User: The target is a bacterial acyltransferase.

Target sequence: MGPISIGSGTLITGYVSVTDIEHAYHAIDVPILEQPSVWKETRIGRNCFLGMGARVQAGTILGDGCIVGANAVVRGEFPPYSVIVGAPGRVVKRYTPESGTWQRVASTHSIESSS

Starting binder: QRSRRARPSNARAPAYVFRRGDRVLLLIRVPPYGLNIPNDLRPMQNRDELRLERRDGESIVTLGALTVRFDADGYVLSARDGDAPVTVEEIRLQ

Computed backbone of the complex, before any changes:
């Protein structure tokens, strides 16, 4: 039953929306309004921060301790301790408990072009 | 439990504040497609897990001992915080 859950300690600021439903769109011969709604479980972990205006789209799974930047549009699964910004939301930093620090995430494009 | 009159197709349910005394327990709007935190400059931090479940045309929000039922359009049907009284107020959105 496509529920929403938001773990304890999560700080939510204004204009945040979390959705658990979206319209199907895959039948190109069928108007979108005539396609069925799809329910998806949306989970937000403990001790997250949801910046002002963040949009957490249906089916998103955020691990514990994630930081969502203001106005980010977030869809998909994100590991714990991720800083996520932009639309579409992308991880730009990760905290590793082993190192005890927040580290910038290397861009895939940076990896392809150099080191 | 209070019923609400039907609204035009573009109408939307208000946001609500749920209080015990001076303490805000929850600030939320529950449209048919999810939940929204209204334009309130005060951040909301949940000490317990917040859940939204949908059953039989209703949405049920739980947060600790607080349980709030909403109709399919997002209007409050009932609210309880264990055995304690809960004040329910509509918020004017900017």
């Amino acid at each position: 039953m496509g529920p929403i859950s938001i773990g304890s300690g999560t700080l939510i600021t204004g204009y945040v929306s979390v959705t658990d439903i979206e319209h199907a769109y895959h039948a190109i011969d069928v108007p979108i309004l005539e396609q069925p709604s799809v329910w998806k479980e949306t989970r937000i972990g403990r001790n997250c921060f949801l910046g002002m205006g963040a949009r957490v789209q249906a089916g998103t799974i955020l691990g514990d301790g994630c930081i969502v930047g203001a106005n980010a549009v977030v869809r998909g699964e994100f590991p714990p301790y991720s800083v996520i910004v932009g639309a579409p939301g992308r991880v730009v930093k990760r905290y590793t408990p082993e190192s005890g620090t927040w580290q910038r995430v290397a861009s895939t494009h940076s990896i392809e072009s150099s080191s | 439990q209070r019923s609400r009159r039907a609204r035009p197709s573009n109408a939307r349910a208000p946001a609500y504040v749920f209080r015990r005394g001076d303490r805000v327990l929850l600030l939320i709007r529950v449209p048919p497609y999810g939940l929204n935190i209204p334009n309130d400059l005060r951040p909301m931090q949940n000490r317990d897990e917040l859940r939204l479940e949908r059953r039989d045309g209703e949405s049920i929000v739980t947060l600790g001992a607080l349980t709030v039922r909403f109709d399919a359009d997002g209007y409050v049907l009932s609210a309880r915080d264990g055995d304690a009284p809960v004040t329910v107020e509509e918020i004017r959105l900017q």

All structures and binding changes here are computed predictions, not experimental observations.

The first trial is p.Pro31Ile/p.Arg47Asp. Statement: it would impair recognition of the target. True?

Advisor: Not true; predicted recognition improves, and this variant becomes the incumbent. Both binder positions lie in loops. Position 31 makes no lasting contact either way, while Arg47 grazes target Ser8 and Gly9, and Asp47 only Ser8. Elsewhere, binder Asn36 and Gln45 gain packing against target Ser17 and Leu11, respectively. Neither mutation can be credited alone.

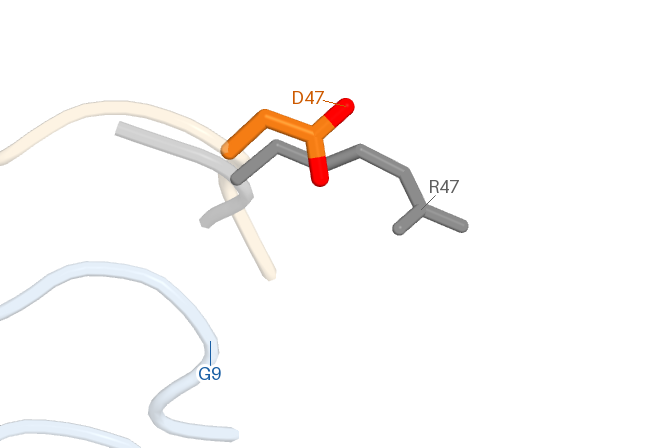
Close-up of p.Arg47Asp near target Gly9, with the old side chain gray, the new one orange and target residues blue. Only one of the repeated predictions is pictured each time, with dashes for its possible hydrogen bonds; the discussion ignores those that don't recur across predictions.

User: Can the p.Tyr33Asp variant out-bind the incumbent?

Advisor: No, the prediction is a tie, so Tyr33 stays. Either loop residue makes a backbone hydrogen bond with target Asp20 and packs against target Ile21, though aspartate loses the contact with target Thr19. The aromatic ring appears dispensable.

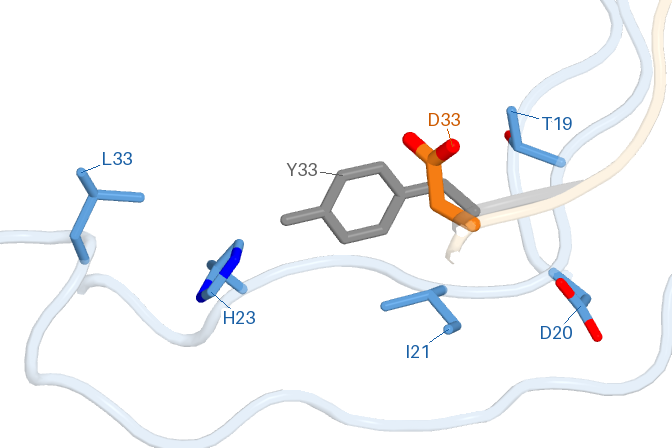
p.Tyr33Asp with target Thr19, Asp20, Ile21, His23 and Leu33.

User: If the incumbent acquires p.Met44Gln, which way would binding move?

Advisor: Upward, by prediction, and Gln44 is carried forward. This strand position keeps its backbone hydrogen bond with target Ile12, and binder Asp40 gains packing against target Tyr15. A polar side chain may suit the site better, but its own contacts don't explain the gain.

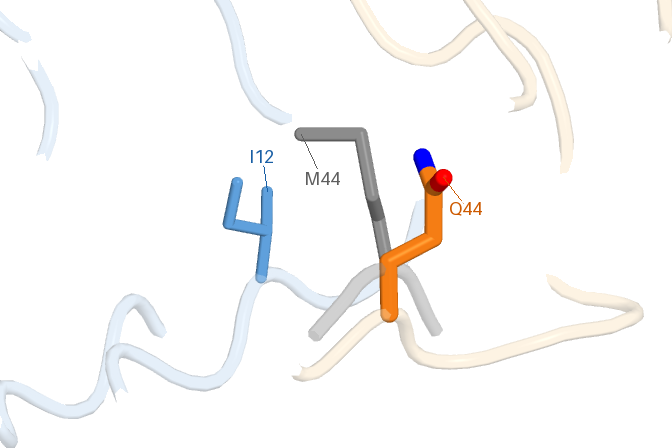
p.Met44Gln beside target Ile12.

User: Claim: the p.Asp47Arg variant and the incumbent bind about equally. True or false?

Advisor: True, as modelled, and Asp47 remains. Both residues merely brush target Ser8, so charge seems unimportant here. This reversal hints that the first trial's gain owes more to Ile31, although the binder has since changed at position 44.

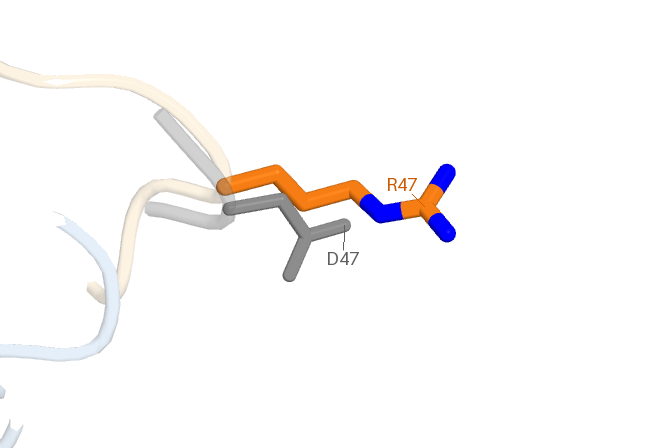
p.Asp47Arg, with no target residue near enough to draw.

User: Is the p.Leu35Ser variant a weaker or stronger partner?

Advisor: Far weaker, the prediction says. Binder Leu35, in a strand, packs against target Ile4 and Val18 and shares a backbone hydrogen bond with Val18. Small, polar serine hardly reaches either, and the backbone bond between binder Tyr33 and target Asp20 also disappears. Leucine's hydrophobic bulk probably anchors this stretch.

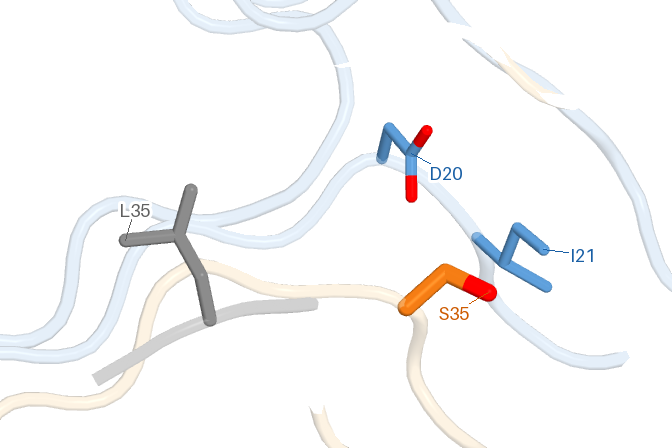
p.Leu35Ser near target Asp20 and Ile21, with the old binder overlaid on the new pose.

User: What does p.Pro38Trp/p.Leu50Ile do to affinity?

Advisor: It lowers predicted affinity sharply. In the binder's loop, Pro38 skims target Tyr15, whereas Trp38 rests against target Gly14. Strand residue 50 keeps its backbone bond with target Ile6 but stops packing against it. Binder Ile37 loses its backbone bonds with target Tyr15 and Val16, while binder Asn36 and Asn39 form new hydrogen bonds. The strand pairing seems rearranged, and either mutation could be responsible.

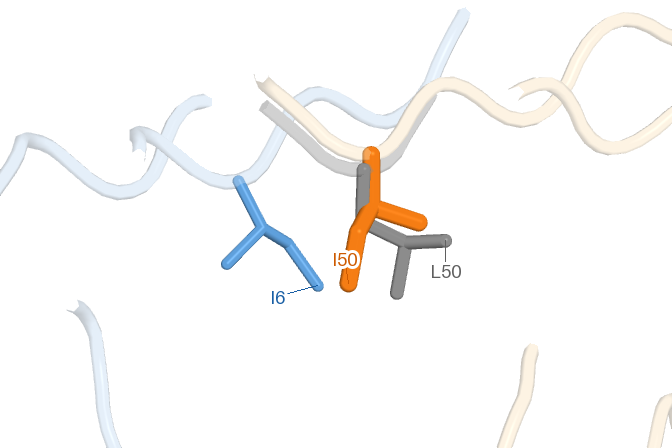
p.Leu50Ile beside target Ile6.

User: Statement: p.Arg54Leu would impair recognition. True?

Advisor: True, predicted recognition suffers. Binder Arg54, in a strand, forms a salt bridge with target Asp20 and lies against target Trp39. Leucine keeps the Trp39 contact and adds target Pro3, but this packing apparently cannot replace the charge pair.

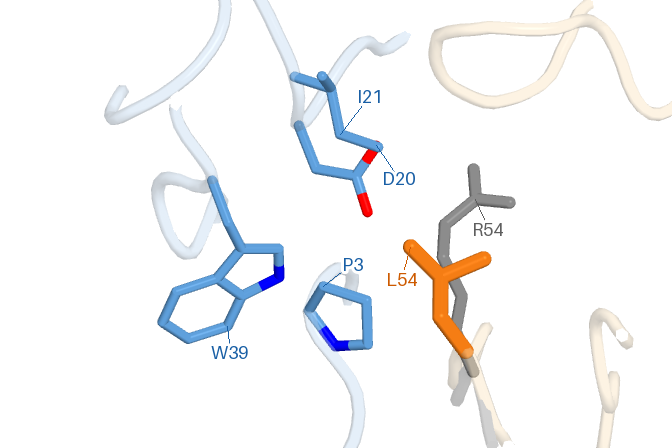
p.Arg54Leu with target Pro3, Asp20, Ile21 and Trp39.

User: Can the p.Tyr33Asn/p.Gly34Ala variant out-bind the incumbent?

Advisor: No, it is predicted to fall far short. Asn33 preserves tyrosine's contacts with target Asp20 and Ile21. Its loop neighbor Gly34 lightly touches target Ile4, Val18, Thr19 and Asp20, whereas Ala34 presses against Thr19. Binder Asn36 and Asp40 lose their packing. Since position 33 tolerates aspartate, I suspect the loop needs glycine's small size or flexibility, but the mutations aren't separated.

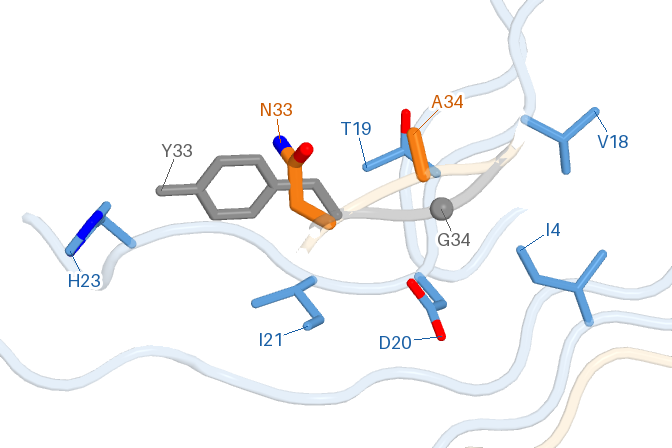
p.Tyr33Asn/p.Gly34Ala with target Ile4, Val18, Thr19, Asp20, Ile21 and His23.

User: Suppose the incumbent acquires p.Glu53Ile. Where would binding go?

Advisor: Nowhere; it is expected to stay flat, so Glu53 remains. This strand residue only grazes target Met1 and Pro3. Isoleucine packs against target Gly2 and Pro3, but contact at the chain's tip seems to be worth little.

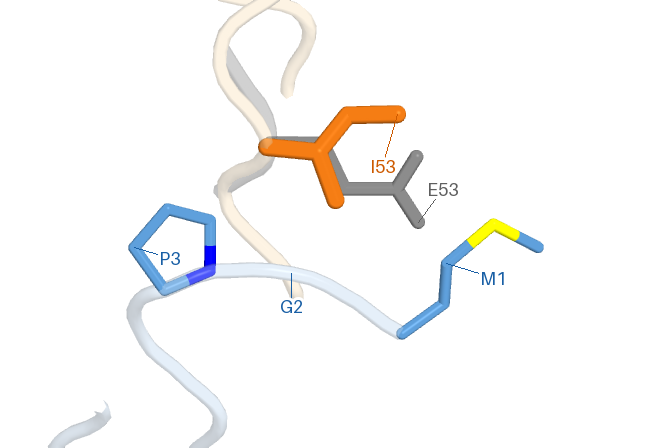
p.Glu53Ile with target Met1, Gly2 and Pro3.

User: Claim: the p.Leu52Ile/p.Glu53Arg variant and the incumbent bind about equally. True or false?

Advisor: False; the variant is predicted to bind worse. Ile52 keeps leucine's backbone bond with target Ile4 and adds packing there, while Arg53 trades glutamate's glancing contacts for packing against target Gly2. These contacts don't account for the loss, and it can't be assigned to either mutation.

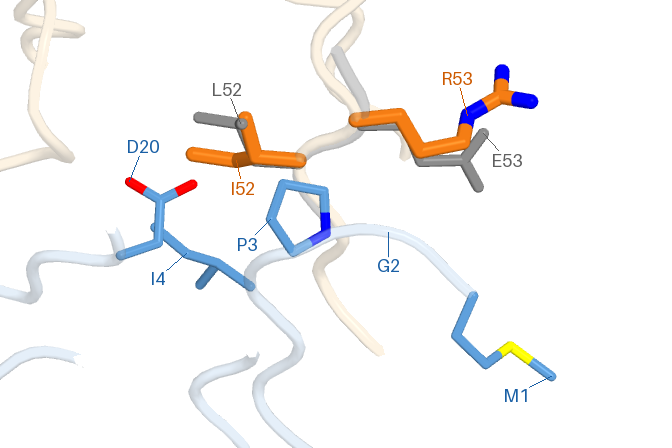
p.Leu52Ile/p.Glu53Arg with target Met1, Gly2, Pro3, Ile4 and Asp20.

User: Is the p.Glu53Asp variant a weaker or stronger partner?

Advisor: Neither, in the prediction, and it isn't adopted. The shorter acid hydrogen-bonds to the backbone of target Gly2 and packs against Gly2 and Pro3. Around target Tyr15, binder Asn39 gains a hydrogen bond while Asp40 loses contact. Again, closer contact with the target's tip brings no evident benefit.

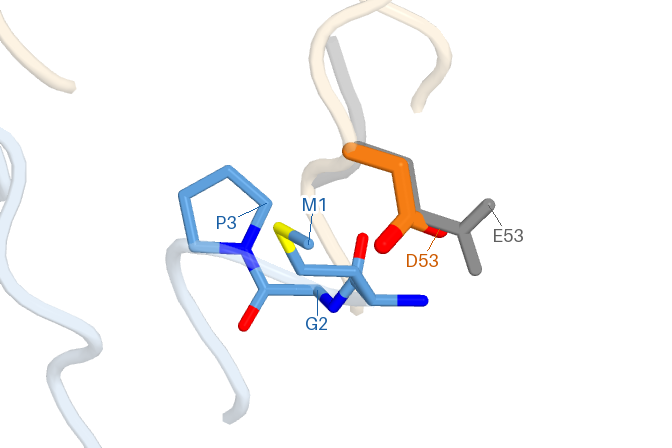
p.Glu53Asp with target Met1, Gly2 and Pro3.

User: What does p.Arg51Lys do to affinity?

Advisor: Nothing meaningful; computed affinity holds steady, and Arg51 stays. Both side chains are positive, and both only skim target Ile4 and Ser5, so this strand position probably contributes little through its side chain.

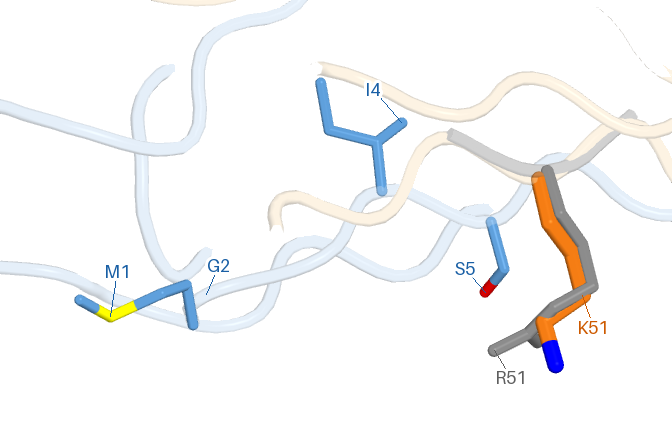
p.Arg51Lys with target Met1, Gly2, Ile4 and Ser5.

User: Statement: p.Arg54Lys would impair recognition. True?

Advisor: True, according to the prediction. Lysine retains the positive charge and the packing against target Trp39, yet loses the salt bridge with target Asp20. Charge alone seems insufficient: the bridge probably needs arginine's longer reach and broad guanidinium group.

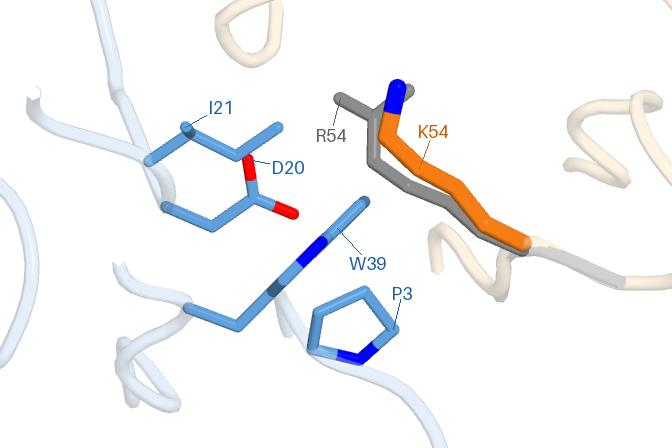
p.Arg54Lys with target Pro3, Asp20, Ile21 and Trp39.

User: Can the p.Tyr33Leu/p.Arg54Ile variant out-bind the incumbent?

Advisor: No, its modelled binding is far weaker. Leu33 keeps the contacts with target Asp20 and Ile21 and adds Thr19. Ile54 still meets target Trp39 but cannot form the salt bridge. That fits the other replacements of Arg54, though Leu33 may contribute to this larger drop.

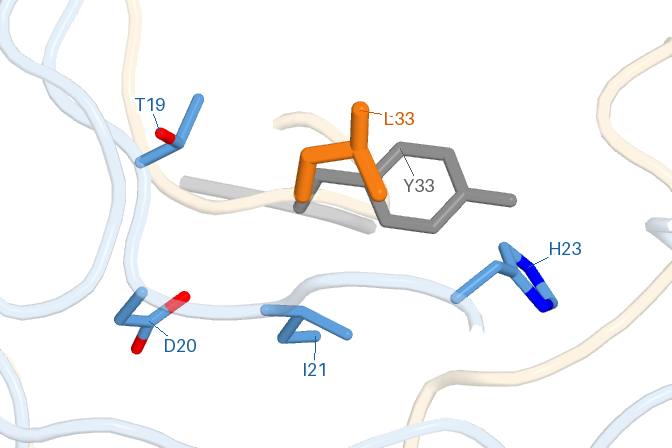
p.Tyr33Leu with target Thr19, Asp20, Ile21 and His23.

User: If the incumbent acquires p.Gln44Leu, which way would binding move?

Advisor: Downward, by prediction. Glutamine's backbone bond with target Ile12 is gone, and leucine sits against target Ser8 instead. Binder Gln45 loses its hydrogen bond to target Gly9, and binder Asn36 and Asp40 lose packing. Methionine and glutamine both preserve the Ile12 pairing, so branched leucine may push this strand out of position.

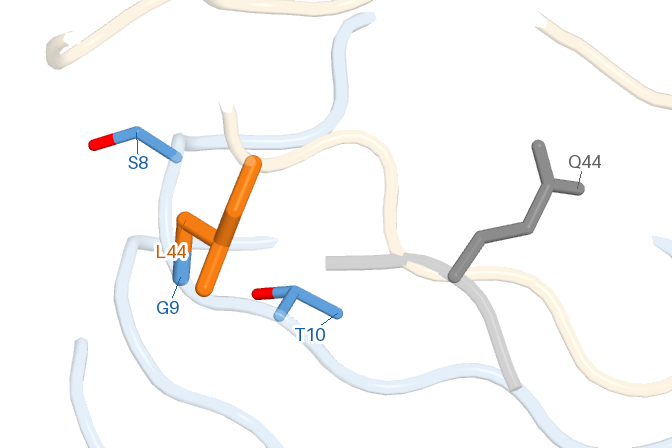
p.Gln44Leu near target Ser8, Gly9 and Thr10, with the old binder overlaid on the new pose.

User: Claim: the p.Leu50Asn variant and the incumbent bind about equally. True or false?

Advisor: False; predicted binding is worse. Polar asparagine keeps the backbone bond with target Ile6 but loses leucine's packing against it. Isoleucine loses the same contact in the earlier double mutant, suggesting that leucine's shape matters as well as its hydrophobicity.

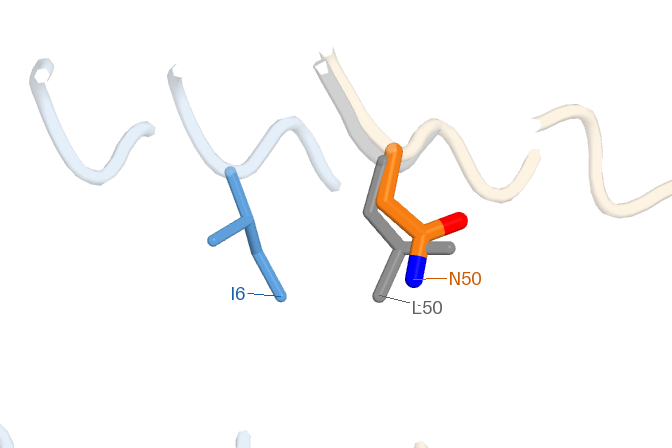
p.Leu50Asn beside target Ile6.

User: Is the p.Asn46Leu variant a weaker or stronger partner?

Advisor: Stronger, as computed, and it becomes the incumbent. Binder Asn46, in a strand, offers only a backbone bond with target Gly9. Leucine keeps that, adds one with target Thr10, and packs against target Ile6 and Ile12. Covering this hydrophobic patch plausibly outweighs the packing that binder Gln45 and Glu49 lose on target Leu11 and Ser5.

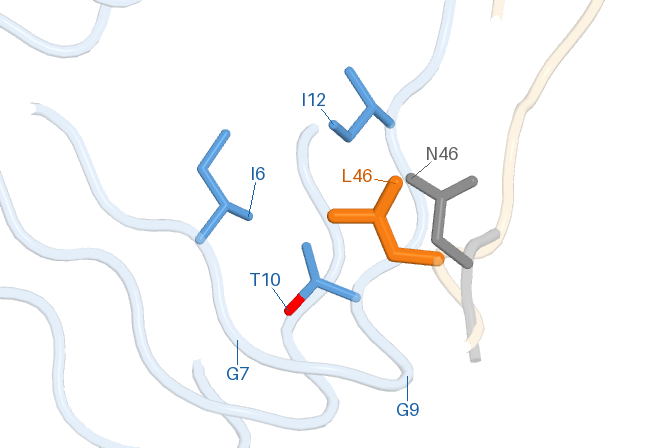
p.Asn46Leu with target Ile6, Gly7, Gly9, Thr10 and Ile12.

User: Which design is best overall?

Advisor: The one carrying p.Pro31Ile/p.Met44Gln/p.Asn46Leu/p.Arg47Asp. It is predicted to bind far better than the starting binder, with a confidently modelled interface.

Final sequence: QRSRRARPSNARAPAYVFRRGDRVLLLIRVIPYGLNIPNDLRPQQLDDELRLERRDGESIVTLGALTVRFDADGYVLSARDGDAPVTVEEIRLQ

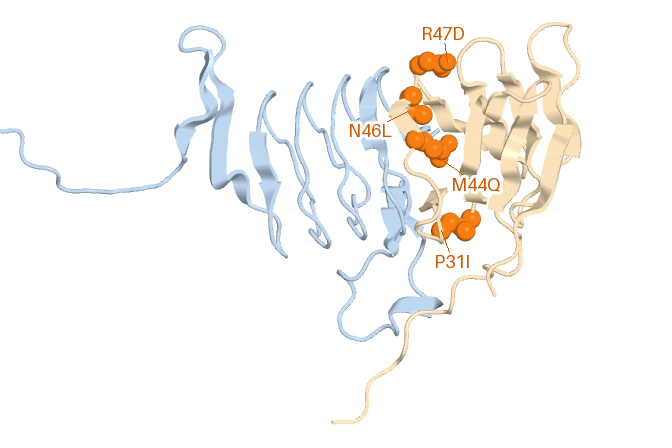
The final complex, with the target pale blue, the binder pale orange and the changed side chains as orange spheres.

User: What does this target want from a binder?

Advisor: The predictions favor binder strands that pair with the target's backbone: positions 35 and 37 along target Tyr15 to Val18, positions 44 to 46 along target Gly9 to Ile12, and positions 50 and 52 along target Ile4 to Ile6.

They favor leucine at binder positions 35, 46 and 50, covering target Ile4, Val18, Ile6 and Ile12. Binder position 54 does best with arginine, bridging to target Asp20, and position 44 with glutamine. Binder positions 33, 47, 51 and 53 each tolerate at least one replacement, with no predicted gain.

The predictions argue against small or polar residues at the leucine anchors, leucine at 44, and any loss of the salt bridge. It also seems prudent to keep binder Gly34, Pro38 and Leu52, although the evidence there comes only from paired mutations.